The target is an MbcA/ParS/Xre antitoxin family protein from Tahibacter.

Target sequence: MSAPPHQSNSAVLADLARQARTARGELQAAQEAFARRALTLYESLRIIDDSLVQLATHVLGNSVIASTWLCSRNHHLSQRTPLEVLMVGDREAVVNELMRLEHGVY

Starting minibinder: MSEAEREAADELARLAERYLRGDPSAIDEAAEYARAQGLSPDEVARIGVEQGPLSPEFLFFVIRRLRRLRQ

All structures and effects described here are model predictions, and none has been checked in the lab.

## Variant 1: P24->R and I63->V

In the starting binder, P24 in helix 2 rested against the target's last residue, Y106, and I63 in helix 4 only grazed target I65. Changing both was predicted to boost binding, and this became the running best.

R24 kept the packing and added a hydrogen bond to the Y106 backbone, while the smaller V63 settled against I65. Binder D28 also hydrogen-bonded to Y106, though binder Y19 lost its packing there. Either change could account for the gain.

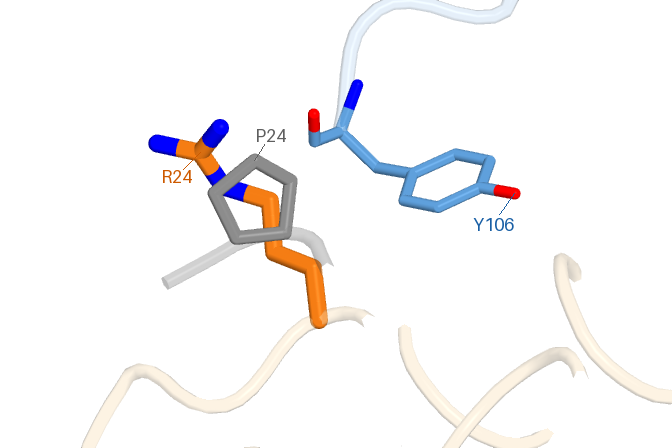
P24->R beside target Y106, with the old side chain in gray, the new one in orange and target residues in blue. These views use one predicted model apiece and draw its polar contacts as dashes; a bond that most other predictions lack is treated as absent in the text.

## Variant 2: F60->A

Binder F60, in helix 4, packed against target L60 and L101. Trimming it to alanine was predicted to boost binding greatly, and the change was kept.

A60 still met L60, and binder R64 gained a hydrogen bond to the backbone of target V59. The ring had probably been too bulky, keeping the helix from seating well. The gain came despite losing the D28 bond and binder P56's contact with target S72.

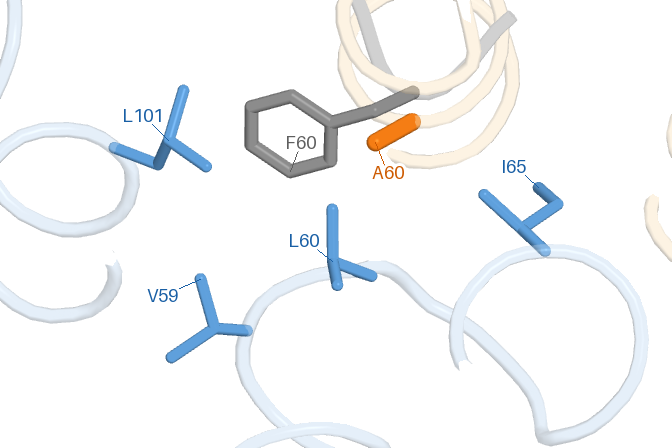
F60->A with target V59, L60, I65 and L101.

## Variant 3: R64->G

Binder R64, in helix 4, hydrogen-bonded to the backbones of target V59 and L101. Glycine here was predicted to be severely damaging.

No reliable binding arrangement emerged. Arginine can reach and donate to backbone carbonyls, so an anchor was probably lost, and glycine may also have weakened the helix.

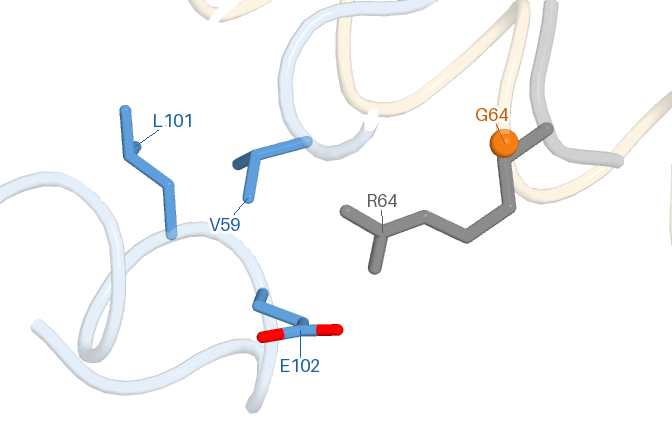
R64->G with target V59, L101 and E102.

## Variant 4: F61->L

F61, also in binder helix 4, made only light contact with target L101. The swap to leucine was predicted to diminish binding.

L61 packed on target Y106 and binder E57 gained a hydrogen bond to target N74, but R64 let go of V59. The ring may have supported the helix's position better than its sparse contacts suggested.

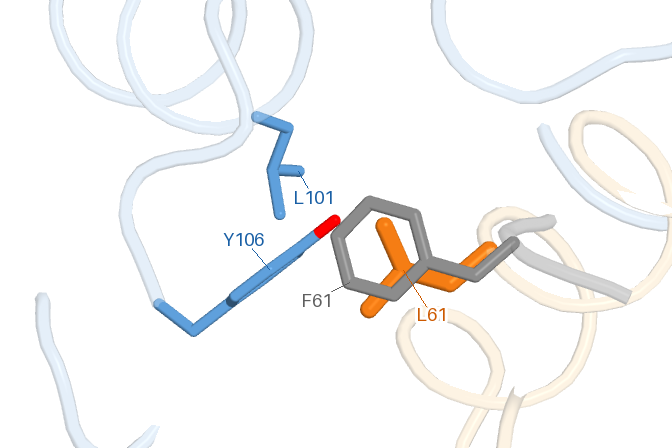
F61->L with target L101 and Y106.

## Variant 5: M1->F and A60->L

The binder's first residue, M1, brushed target Q28, and A60 sat against target L60. Together, these changes were predicted to diminish binding sharply.

The model could not place the binder with confidence. Renewed crowding at position 60 was the likelier cause, although M1->F was not tested separately.

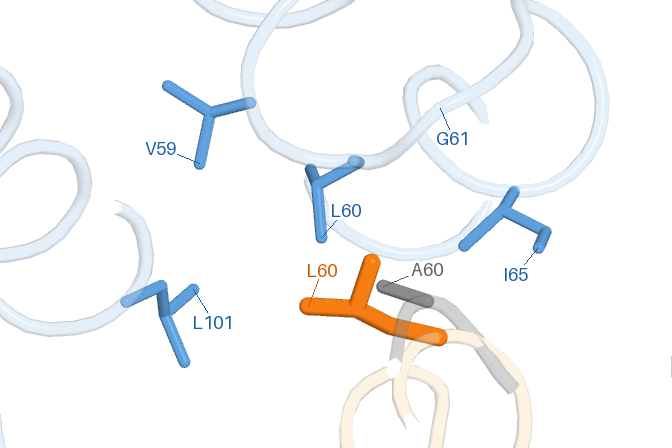
A60->L with target V59, L60, G61, I65 and L101.

## Variant 6: R46->L, R64->Y and R65->E

Binder R46, in helix 3, had no consistent target partner. In helix 4, R64 held the target backbone at V59 and L101, and R65 skimmed target Y106. The prediction for this trio was a large drop in binding.

The binder's position became uncertain. Losing R64 could have been enough, as in variant 3, but removing these arginines and adding a glutamate also made the binder considerably more negative.

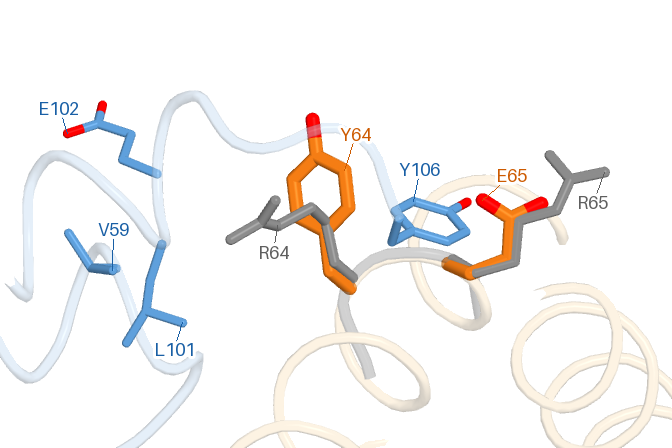
R64->Y and R65->E laid onto the earlier design's pose, with target V59, L101, E102 and Y106.

## Variant 7: L59->Y

L59, in binder helix 4, lay against target I65. Tyrosine in its place was predicted to be highly damaging.

No dependable complex was found. Leucine makes a good greasy partner for isoleucine, and a rigid ring with a polar tip probably fitted poorly, either at the interface or within the binder.

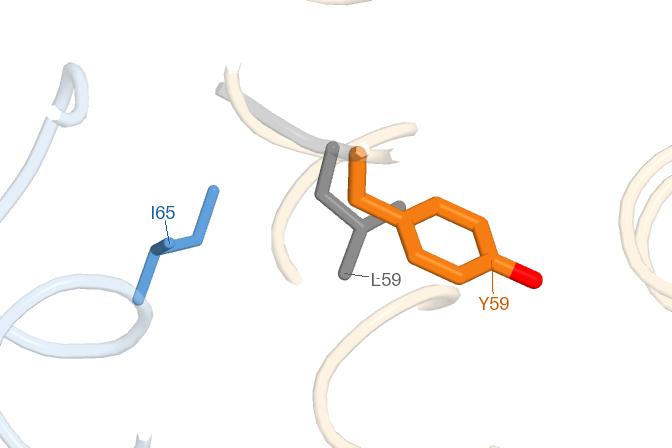
L59->Y beside target I65.

## Variant 8: D28->E, E50->A and A60->F

Binder D28 had no stable target contact at this stage. E50, in helix 3, pressed against the similarly charged target E32, and A60 touched target L60. The combination was predicted to diminish binding substantially.

E28 found no partner, and A50 only skirted target Q28, Q31 and E32. F60 reached L101 again, but R64 lost its hold on the target backbone. Reversing variant 2 probably outweighed any relief from charge repulsion, as well as a new bond from binder R6 to Q28.

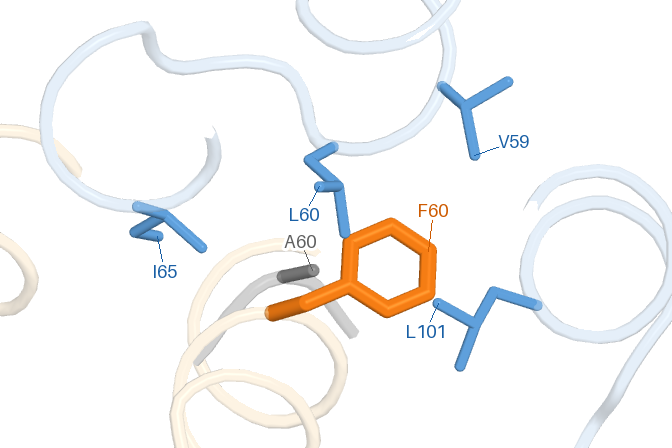
A60->F with target V59, L60, I65 and L101.

## Variant 9: P53->G

Binder P53, in the loop between helices 3 and 4, lightly touched target Q31. Glycine was predicted to be advantageous, and it joined the running best.

G53 was just as loosely engaged, but its surroundings shifted. Binder V49 packed on target I65, E50 left target E32, and G52 lost its backbone bond to Q31. A more flexible loop may have let helix 3 trade an unfavorable charge pairing for hydrophobic contact.

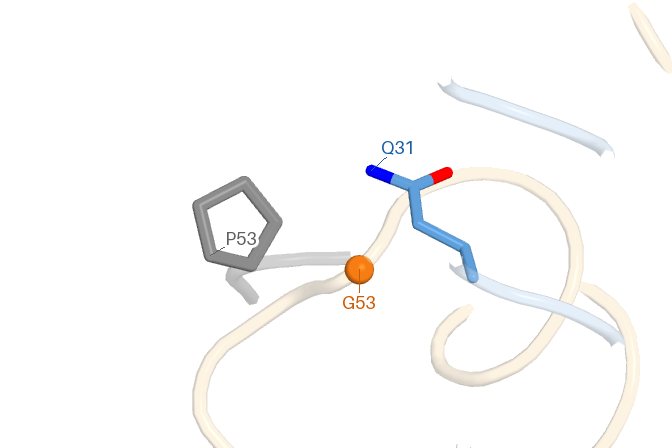
P53->G beside target Q31.

## Variant 10: D42->N, L59->V and A60->R

Binder D42, in helix 3, hydrogen-bonded to target N62, while L59 and A60 packed on target I65 and L60, respectively. Changing all three was predicted to be very damaging.

The modelled docking was unreliable. A long, charged arginine seemed a poor match for the tight, nonpolar spot at position 60, though the other changes may have contributed.

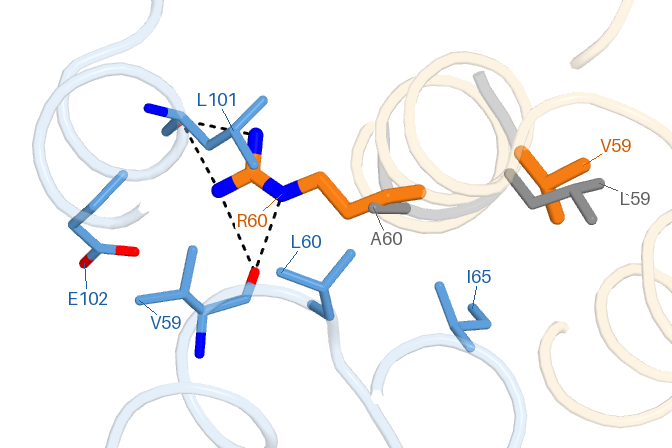
A60->R and L59->V with target V59, L60, I65, L101 and E102.

## Variant 11: Q51->N

Q51, in binder helix 3, hydrogen-bonded to target E32. Shortening it to asparagine was predicted to be tolerated, with no clear gain, so glutamine stayed.

N51 bonded to target Q28 instead. This polar edge apparently offered a partner for either amide.

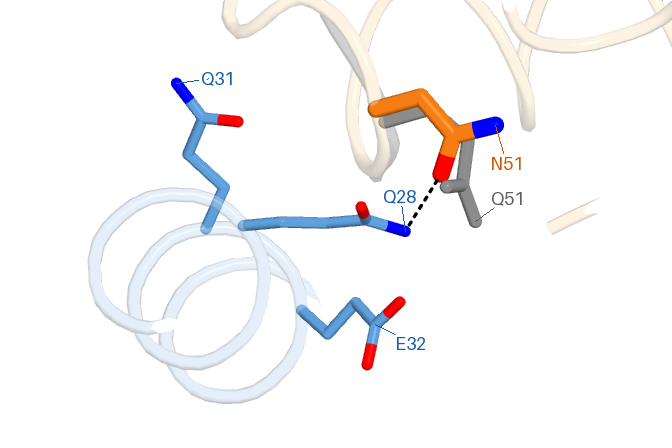
Q51->N with target Q28, Q31 and E32.

## Variant 12: R24->I, G52->H and G53->F

In the running best, binder R24 leaned on target V105, and G52 and G53 both grazed target Q31. These changes were jointly predicted to diminish binding.

I24 and H52 made only faint contact, while F53 packed on target Q31, F34 and T68. Binder D28 returned to Y106, but V49 came off I65. The loop may have lost the freedom gained in variant 9, although no change was isolated.

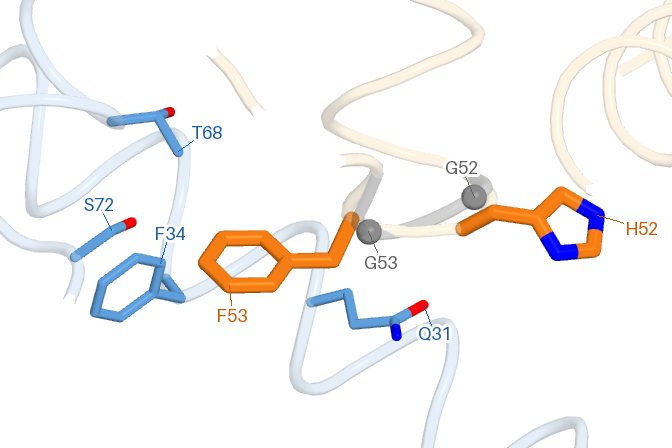
G53->F and G52->H with target Q31, F34, T68 and S72.

## Variant 13: I27->T and A60->Y

Binder I27, in helix 2, had no regular target contact, and A60 rested on target L60. A large loss of binding was predicted for this pair.

T27 stayed unengaged. Y60 packed on target L60 and L101 and hydrogen-bonded to the L101 backbone, but the V49 contact with I65 and the R64 bond to V59 disappeared. Bulk at position 60 had probably again gained local contacts at the expense of overall fit.

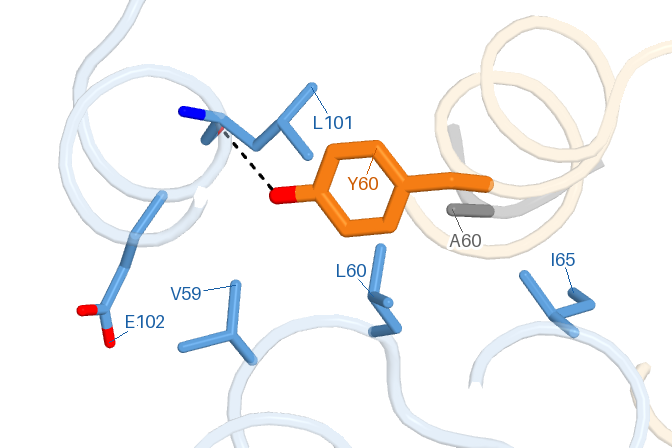
A60->Y with target V59, L60, I65, L101 and E102.

## Variant 14: P41->N, L59->W and V63->A

P41, in binder helix 3, was in slight contact with target N62, and both L59 and V63 packed on target I65. The variant was predicted to diminish binding drastically.

It yielded no trustworthy placement. Enlarging one partner of I65 while shrinking another probably spoiled that packing, in line with L59->Y, but the individual effects were unresolved.

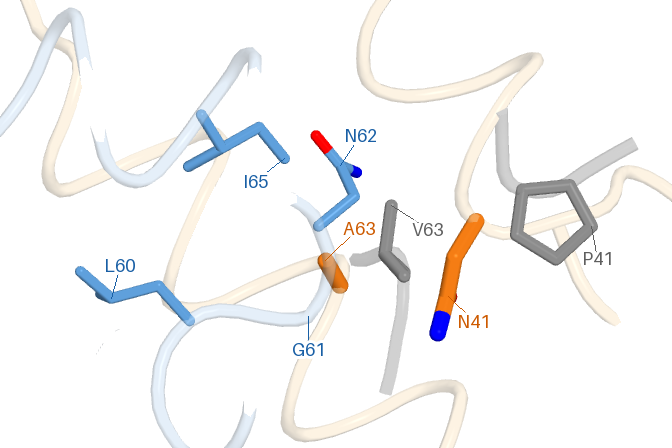
V63->A and P41->N with target L60, G61, N62 and I65.

## Variant 15: F61->V

Binder F61 now just reached target L101 and Y106. Valine was predicted to be damaging.

V61 packed on target V105 and Y106, and binder A45 and E57 picked up target N62 and W69, respectively. However, R64 lost its bond to the L101 backbone. Both smaller replacements for F61 had thus disturbed R64, suggesting that the ring helped position it.

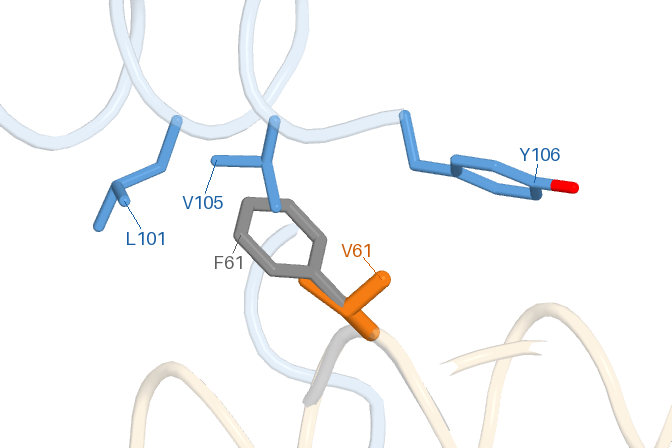
F61->V with target L101, V105 and Y106.

## Variant 16: P41->V, G52->A and R65->Q

In binder helix 3, P41 and G52 brushed target N62 and Q31, respectively, while R65 in helix 4 had no lasting partner. This set was predicted to boost binding, and all three changes were carried forward.

Q65 hydrogen-bonded to target Y106, whereas V41 and A52 remained peripheral. Binder A45 packed on N62, and the Q51 backbone bonded to Q31. R64 released V59, so that particular bond was evidently dispensable. The new bonds or a steadier helix 3 could explain the gain, but no single change could be credited.

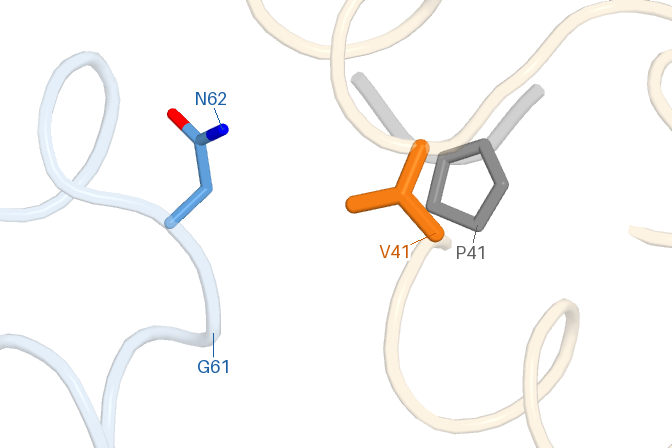
P41->V with target G61 and N62.

## Variant 17: R24->Y

Binder R24 packed on target Y106 and hydrogen-bonded to its backbone. Tyrosine was predicted to leave binding about the same and was not adopted.

Y24 packed on target V105 instead. Binder E57 bonded to target N74 but neared the negative E97, and Q51 lost its bond to Q31. These shifts may have roughly cancelled.

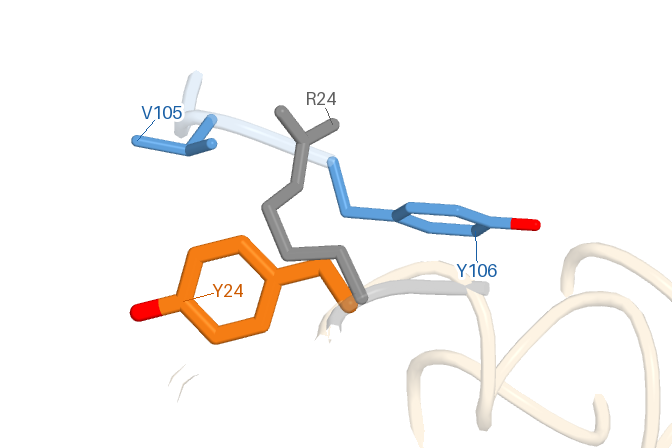
R24->Y with target V105 and Y106.

## Variant 18: Y19->M

Y19, in binder helix 1, had only a glancing contact with target Y106. Methionine was predicted to be neutral, leaving the running best unchanged.

M19 was equally marginal, which probably explained the indifference. Elsewhere, binder E57 engaged target W69 and N74, while V63 lost its packing on I65.

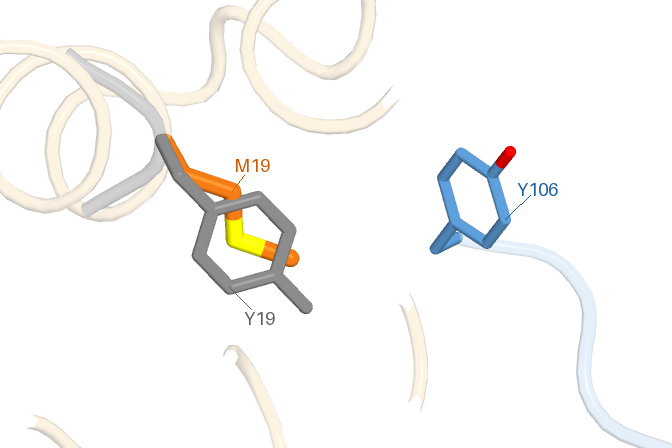
Y19->M beside target Y106.

## Variant 19: D28->R

Binder D28, in helix 2, hydrogen-bonded to target Y106. Reversing its charge was predicted to be tolerated without being advantageous, so aspartate remained.

R28 made no persistent target contact. The D28 bond had come and gone in earlier variants and probably contributed little.

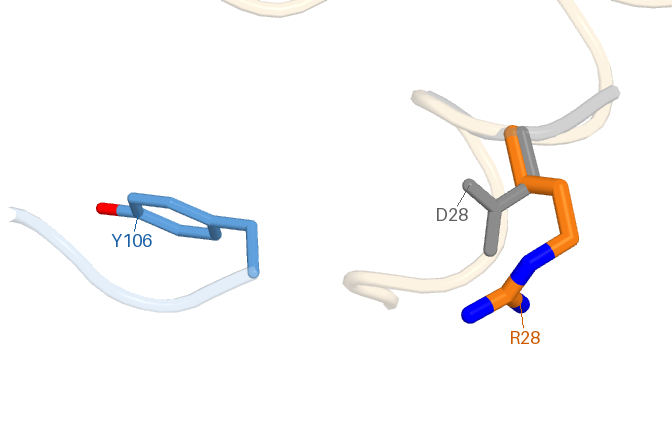
D28->R beside target Y106.

## What the predictions favor

Variant 16 was the best overall, with a confidently modelled interface and far better predicted binding than the start. It carried P24->R, P41->V, G52->A, P53->G, F60->A, I63->V and R65->Q.

Final minibinder: MSEAEREAADELARLAERYLRGDRSAIDEAAEYARAQGLSVDEVARIGVEQAGLSPEFLAFVVRQLRRLRQ

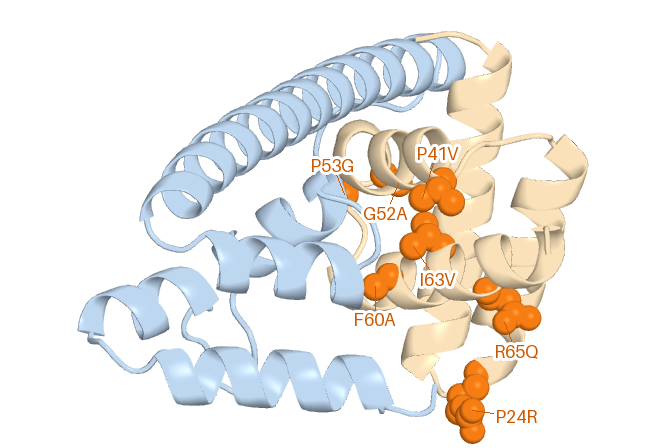
The final complex, with the target in pale blue, the binder in pale orange and side chains that differ from the start as orange spheres.

The predictions favored a close fit of binder helix 4 against the target's hydrophobic surface. That meant alanine at binder position 60, facing target L60, and moderately sized aliphatic residues around target I65, supplied by A45, V49, L59 and V63. Binder R64 appeared to anchor the helix to the target backbone at L101, and phenylalanine was preferred at 61 over leucine or valine.

Around this core, glycine was favored over proline at binder position 53. Binder D42 hydrogen-bonded to target N62, P56 rested on target T68 and W69, and R24, I27 and Q65 gathered around target Y106. Binder positions 19, 24, 28 and 51 each accepted a substitution with little predicted effect.

The main things to avoid were larger side chains at binder position 60, aromatic rings at 59 and the loss of R64. Keeping acidic residues away from target E32 may also help. Extra contacts alone were a poor guide, since several variants gained them and still lost predicted binding.